# Fitting a minibinder to a Lentzea F420-dependent enzyme

A tryptophan on a loop offers its broad ring to anything that docks at this site on a probable F420-dependent enzyme of the PPOX class, from Lentzea. Around it lie nonpolar helical residues and several charged side chains. The binder is a 64-residue miniprotein with two helices.

Target sequence: MRDLIRMTPAEVETFLQGQKTLIVATIGRNGLPHLAPMWFAWVDGELVFCTDRKSQKILNLQRDPRCSVLAEAGETYDQLRGVHMEGVTEFTPDLGRVVDAVVERNFGEVGDDPEAREALRKAMSRRVAVIFRPTKIASWDHRKTMSGVNP

Starting binder sequence: MEDSDSDEEIKAFKKVQKSLYRRMKKKAKKNSGNSGKKLKDSEKAIKKFLKKLYEIMKEFLALN

The predicted pose of the binder on its target:
Amino acid sequence: MRDLIRMTPAEVETFLQGQKTLIVATIGRNGLPHLAPMWFAWVDGELVFCTDRKSQKILNLQRDPRCSVLAEAGETYDQLRGVHMEGVTEFTPDLGRVVDAVVERNFGEVGDDPEAREALRKAMSRRVAVIFRPTKIASWDHRKTMSGVNP
Amino acid sequence: MEDSDSDEEIKAFKKVQKSLYRRMKKKAKKNSGNSGKKLKDSEKAIKKFLKKLYEIMKEFLALN
Repeated sequence: MRDLIRMTPAEVETFLQGQKTLIVATIGRNGLPHLAPMWFAWVDGELVFCTDRKSQKILNLQRDPRCSVLAEAGETYDQLRGVHMEGVTEFTPDLGRVVDAVVERNFGEVGDDPEAREALRKAMSRRVAVIFRPTKIASWDHRKTMSGVNP
Repeated sequence: MEDSDSDEEIKAFKKVQKSLYRRMKKKAKKNSGNSGKKLKDSEKAIKKFLKKLYEIMKEFLALN
């Protein structure tokens, strides 16, 4: 059953492209995971996000780069689908490319206006950019049961 | 840790909105010539654009 509902690498990519946010889990000082939804994108094929340099998630990642991410969808059991990744993070000085990628992905046509884009880059210029490097991926898509699976 | 980057982002975004409105309105006035109808239509388009940008940025700041 689990093998039958697992996403292929191409299906994982398609699923993530359709998601606006990831839930990002970082290791808190109190030993409990800290969870936050994040807009995300890709730069050079690697998953990236950027956020306030003083945020709890950045403070956590500075101390411990281990990170888990989750995206999921579906309202009923037969529609449940998701991707969970474990991995590590790396900070990158290439904030401009990360901001561009997030804006392209999430601001629609408004983000394509050159003056709006430049202004958004300036407004976000104090953020910290993060690369997430997965080491383990789990996925499920219950829509693959009975109606679409060919053993 | 009194000042945060989000406060500075909010200030920067407010400047962006104001500056974009002024520049887009100036371009619309130049392109409309003396046509009041063309200018009115352009101002509607500018307001719609800026409203959409504002709504997306509010969502972005709330999450990120």

Every structure and binding effect described here is computed, not measured.

The tryptophan is the target's W39. The binder's second helix runs past it and the target's F107 and V110, while the first helix lies along the target's E115, A119 and A123. All replacements are in the binder, and each design is compared with the working design, the best so far.

## M57F and F60Y

Does the variant with M57F and F60Y hold on to the target more tightly? Seemingly yes, according to the prediction. Both positions are on the second helix. F57 keeps methionine's contacts with the target's F107 and M124 and also reaches L120 and A123. Y60 stays among the target's W39, V102, F107, M124 and R127, adding hydrogen bonds to R127 and the C50 backbone. Fuller nonpolar contact and a well-placed hydroxyl could each help. Both replacements enter the working design.

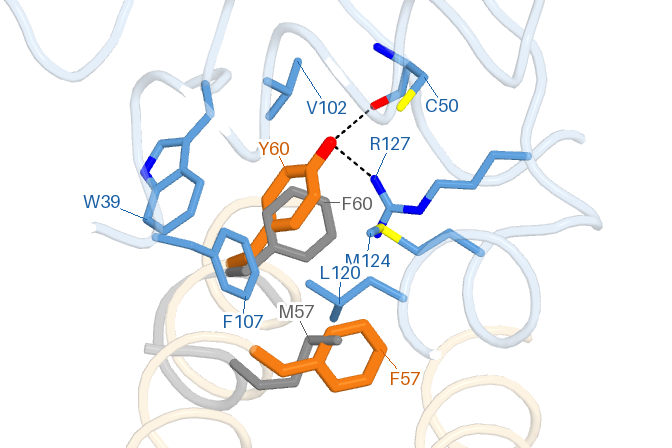
F60Y and M57F near the target's W39, C50, F107, M124 and R127, with old side chains gray, new ones orange and target residues blue. In every panel, a dashed line is a polar contact in that particular model; some don't hold up in repeat predictions, and the text doesn't count them.

## L53F and L63I

Could L53F with L63I give the binder a tighter hold? No, the predicted hold is far looser. On the second helix, L53 normally nestles against the target's F107, V110, A116 and L120, and L63 against P37 and W39. The variant cannot be placed reliably on the target, so its contacts are unknown and neither replacement can be singled out.

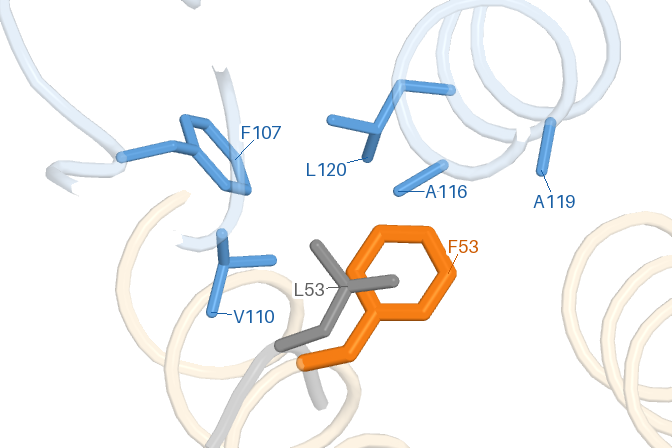
L53F with the target's F107, V110, A116, A119 and L120.

## I56V

Does I56V leave the binder's affinity intact? Yes, predicted affinity is about the same. Valine is a methyl group shorter than isoleucine but still meets the target's W39 and F107 from the second helix, so that methyl seems dispensable. With no gain, the working design keeps I56.

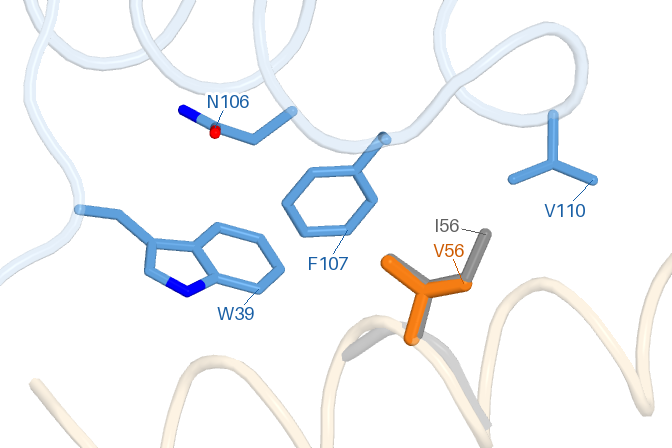
I56V beside the target's W39, N106, F107 and V110.

## R23A and I56V

What consequence do R23A and I56V have for binding? Essentially none is predicted. In the working design, R23 on the first helix only grazes the target's E115, as does alanine, so there is probably little to lose. V56 again meets the target's W39 and F107. The binder's A12 and N64 gain contact with the target's A123 and M38, respectively, but the working design stays unchanged.

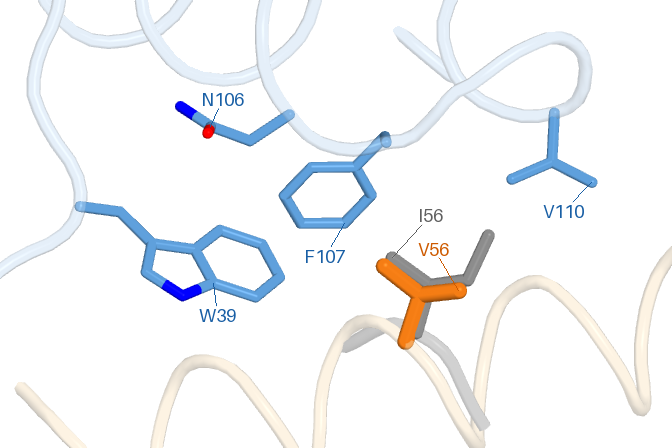
I56V, from the paired design, with the target's W39, N106, F107 and V110.

## L61V

If L61V is made, would you expect a stronger or weaker binder? Stronger, the model says. Leucine and valine alike only brush the target's R127 from near the end of the second helix, so the contacts do not explain the gain. V61 joins the working design.

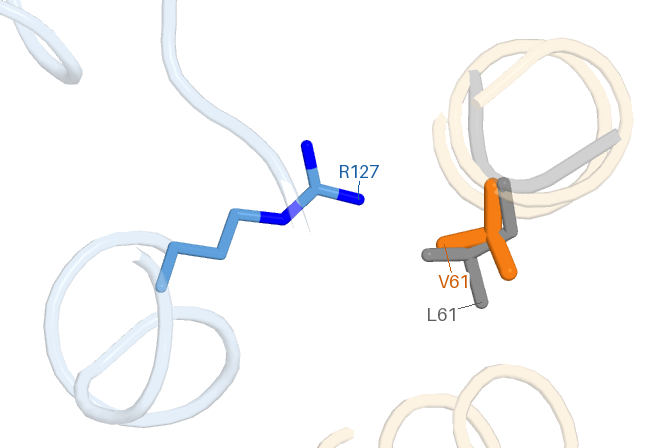
L61V near the target's R127.

## F13M and E59R

Do F13M and E59R weaken binding? Yes, they are predicted to. On the first helix, M13 preserves phenylalanine's contacts with the target's L120 and A123. On the second, E59 pairs with the target's K20 and leans on W39, whereas R59 leaves W39 and brings a positive charge near that lysine. Repulsion is a plausible cause, though losing the ring at 13 may also matter. Neither replacement is kept.

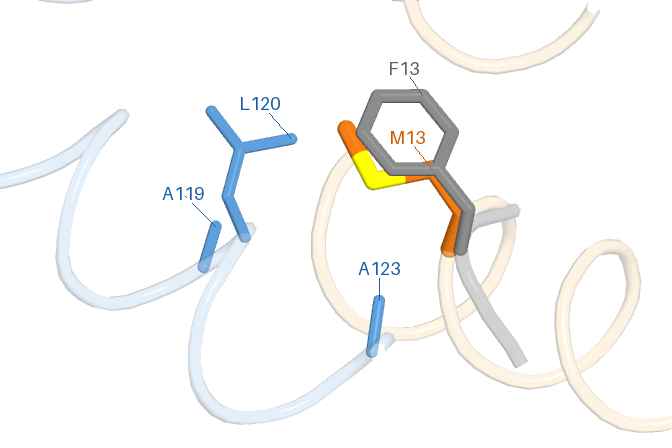
F13M against the target's A119, L120 and A123.

## L53F and E59D

Does the variant with L53F and E59D grip the target more tightly? Seemingly not; its predicted grip loosens greatly, and no trustworthy bound arrangement emerges. Aspartate keeps the charge that pairs with the target's K20, though with less reach. L53F is common to both designs that could not be placed, which makes it a suspect without settling the matter.

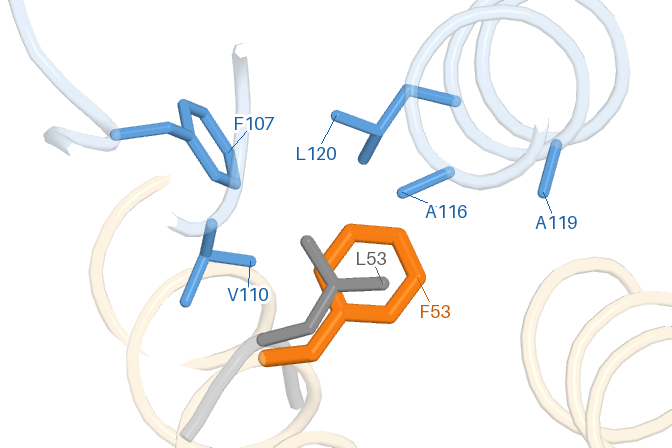
L53F amid the target's F107, V110, A116, A119 and L120.

## F13L and L53A

Could F13L with L53A tighten the hold? No, the computed hold is much looser. A53 retains only the target's V110, giving up F107, A116 and L120, and L13 keeps A123 but also leaves L120. Salt bridges from the binder's E8 and K27 to the target's R126 and E115, respectively, disappear too. Shrinking both side chains probably leaves the nonpolar patch underfilled.

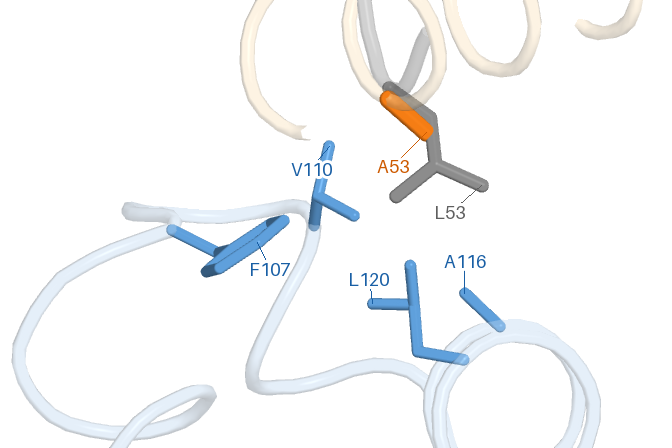
L53A with the target's F107, V110, A116 and L120.

## D5I

Does D5I leave affinity intact? No, predicted affinity drops. D5, at the start of the first helix, touches the target's D52 and K54. Isoleucine keeps both contacts and removes the like-charge pairing with D52, but the binder's E9 now sits close to that aspartate. The repulsion may simply have moved, and a greasy side chain may suit these charged neighbours poorly. D5 stays.

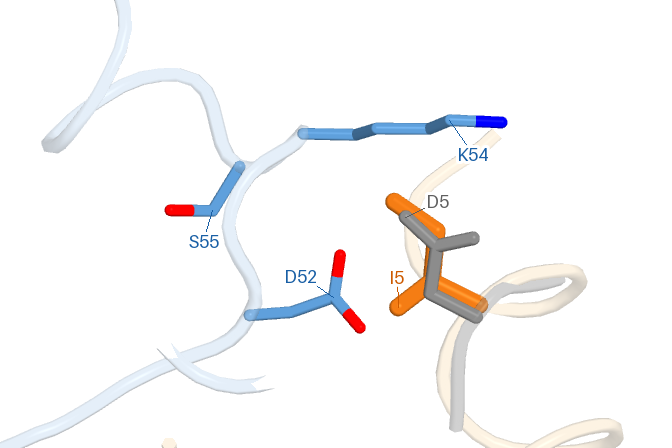
D5I beside the target's D52, K54 and S55.

## R23A and K27R

What do R23A and K27R do to binding? It is predicted to become stronger. K27, on the first helix, forms a salt bridge with the target's E115, while arginine's broader charged group engages both D113 and E115. Position 23 still only skims E115, and the binder's A12 gains contact with the target's A123. R23A made little difference alongside I56V, which points toward R27, although K27R is not tested alone. Both are carried into the working design.

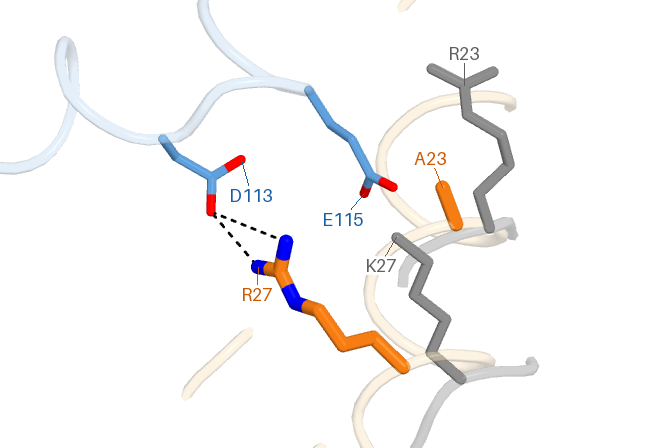
K27R and R23A with the target's D113 and E115.

## L53F

If L53F is made alone, is the result a stronger or weaker binder? Far weaker, by prediction. The ring still meets the target's V110, A116 and L120 but loses F107. On the other helix, the binder's A12 leaves the target's A123 and F13 leaves L120. Phenylalanine appears to fit this space poorly and disturb its neighbours. Together with the L53A design, this suggests that leucine's size and shape matter.

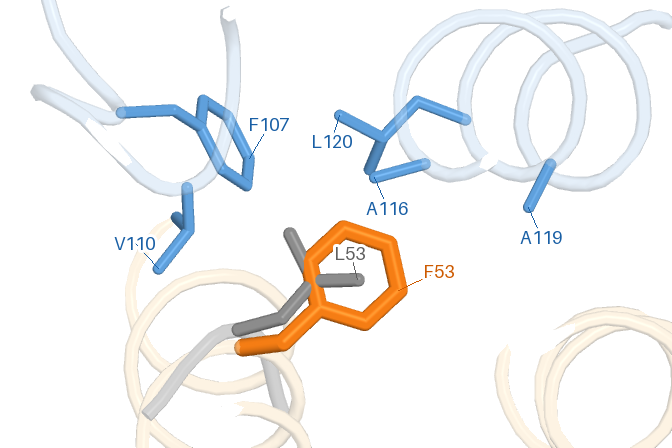
The single replacement L53F with the target's F107, V110, A116, A119 and L120.

## R27K and F57Y

Do R27K and F57Y weaken binding? Yes, sharply in the prediction. K27 makes no lasting contact where arginine bridges the target's D113 and E115. Y57 keeps the same partners, the target's F107, L120, A123 and M124, but brings a hydroxyl into nonpolar surroundings, which may be costly. The binder's E9, A12 and L53 also lose contacts. Either replacement could be responsible, and neither is kept.

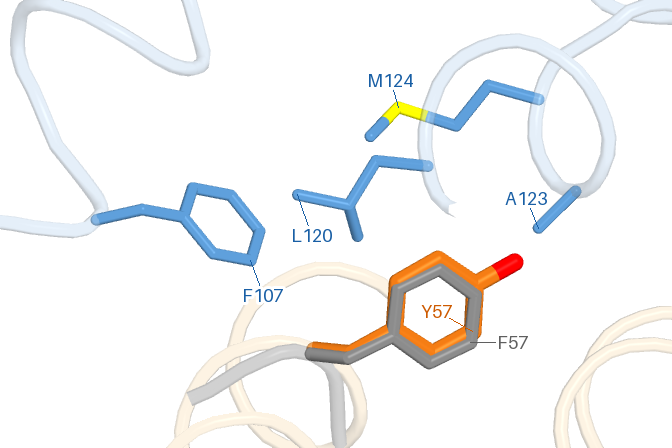
F57Y among the target's F107, L120, A123 and M124.

## M24K

Does the M24K variant hold on more tightly? Seemingly not; its modelled grip is far looser. M24, on the first helix, makes only glancing contact with the target's D113 and E115, and lysine forms salt bridges with both. However, the binder's R27 loses D113, and A12 slips off the target's A123. Lysine may compete with R27 for the same acids, or methionine may help support the binder's fold.

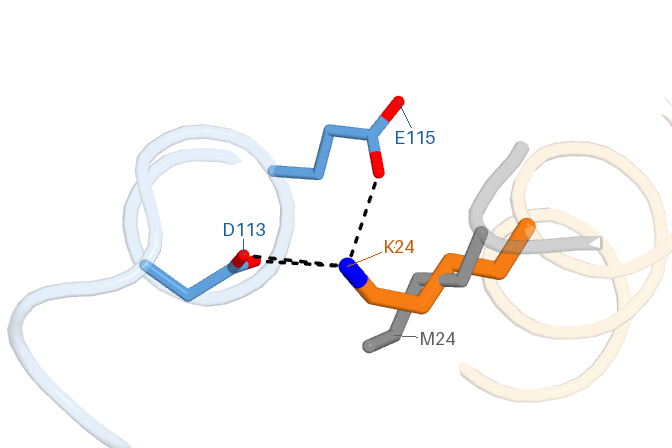
M24K next to the target's D113 and E115.

## M24K and L53F

Could M24K and L53F together give a tighter hold? No, a much looser one is predicted. The features of each single replacement recur. K24 pairs with the target's D113 and E115 while R27 loses D113, and F53 misses the target's F107 while the binder's A12 and F13 lose contacts. Neither replacement rescues the other.

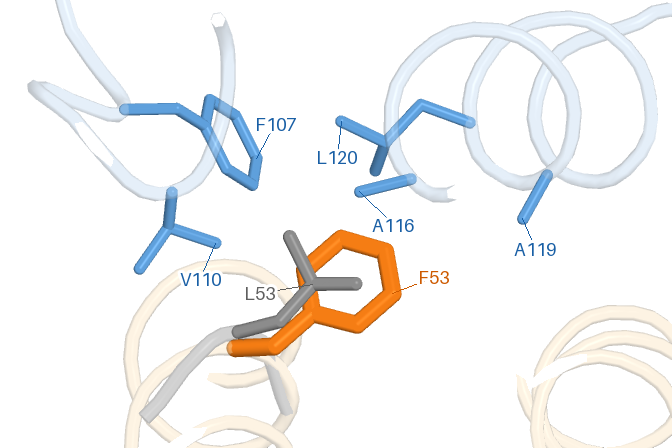
L53F, from the design with M24K, near the target's F107, V110, A116, A119 and L120.

## S19D and M24K

Do S19D and M24K leave affinity intact? No, computed affinity falls steeply. Neither serine nor aspartate at 19, on the first helix, engages the target consistently. K24 again bridges the target's D113 and E115, with the same losses at the binder's R27 and A12. M24K behaves this way alone, so it is the likely cause.

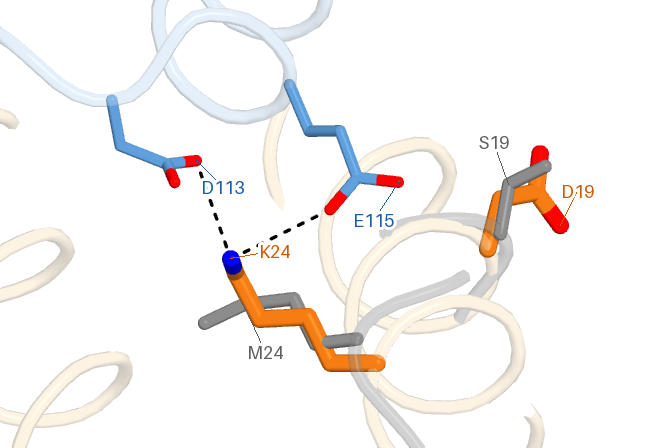
M24K and S19D with the target's D113 and E115.

## A12V and L53F

What consequence do A12V and L53F have for binding? It is expected to become far weaker. A12 rests against the target's A123, whereas the larger valine only brushes K122 and A123. F53 retains the target's A116 and L120 but loses F107 and V110, and the binder's F13 and F57 lose the target's L120 and M124, respectively. Since L53F alone is so costly, valine's own effect is unclear.

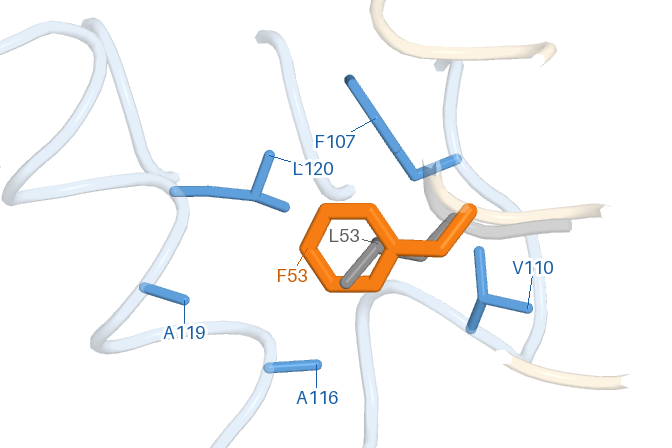
L53F, from the design with A12V, beside the target's F107, V110, A116, A119 and L120.

## L53F and L63I, with A23, R27 and V61 present

If L53F and L63I are made in the current working design, is the binder stronger or weaker? Much weaker, the prediction says. This time contacts can be read. F53 loses the target's F107 and A116, while I63 keeps P37 and W39 but gives up M38. The binder's A12 and F13 again lose contacts, suggesting the same disturbance as with L53F alone.

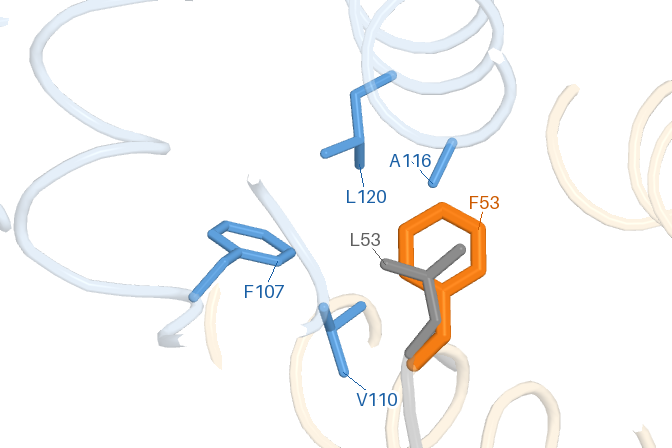
L53F, from the design with L63I, among the target's F107, V110, A116 and L120.

## S19D

Does S19D weaken binding? No, predicted binding looks unaffected. Neither side chain stays in touch with the target, which probably explains why the added charge is tolerated. This supports attributing the earlier pair's loss to M24K. The working design keeps S19.

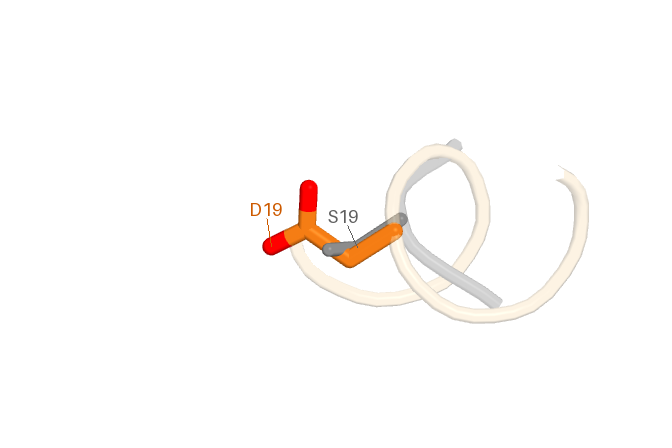
S19D, with no target residue close enough to be drawn.

## N64H

Does the N64H variant hold on more tightly? Seemingly not; its predicted grip stays similar. N64, the binder's terminal residue, touches the target's M38 and forms hydrogen bonds through its backbone to T51 and R127. Histidine merely grazes the target's T51 and K57. The contacts do not explain why this costs so little, and N64 is retained.

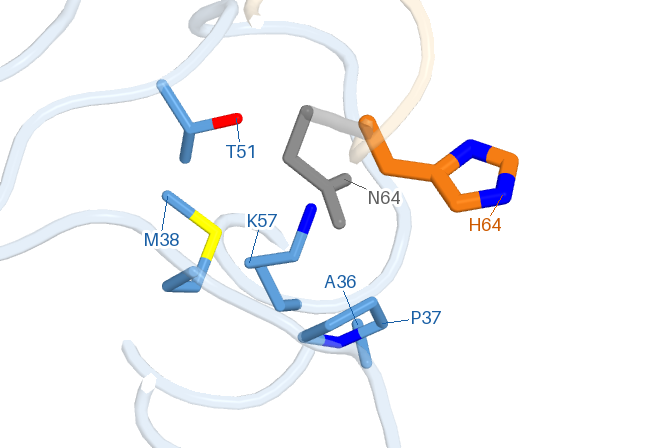
N64H near the target's A36, P37, M38, T51 and K57.

## What this target wants from a binder

The best design overall carries R23A, K27R, M57F, F60Y and L61V. It is predicted to bind far better than the starting design, with a confidently modelled interface.

Final binder sequence: MEDSDSDEEIKAFKKVQKSLYRAMKKRAKKNSGNSGKKLKDSEKAIKKFLKKLYEIFKEYVALN

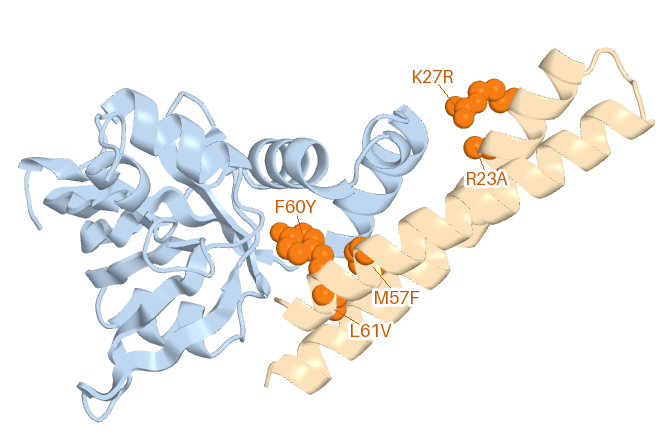
The whole final complex, with the target pale blue, the binder pale orange and side chains that differ from the start as orange spheres.

The predictions favor a closely fitted nonpolar core on the binder's second helix. Leucine at 53 meets the target's F107, V110, A116 and L120, and phenylalanine at 57 covers F107, L120, A123 and M124. Tyrosine at 60 combines a ring against the target's W39 and F107 with a hydrogen bond to R127. Isoleucine or valine serves at 56, L63 lies over the target's P37, M38 and W39, and valine is preferred to leucine at 61 for reasons the contacts leave open.

On the first helix, the favored design sets A12 and F13 against the target's A123 and arginine at 27 against D113 and E115. It keeps acidic residues at 5, 9 and 59, with E9 paired to the target's R127. Positions 19, 23 and 64 appear tolerant of the replacements tried.

The predictions argue most clearly against phenylalanine at 53 and lysine at 24, and also against isoleucine at 5. Alanine at 53, tyrosine at 57, arginine at 59 and smaller side chains at 13 are suspect, though each appears only alongside another replacement. A new salt bridge or a larger side chain is best judged by whether the neighbouring contacts survive it.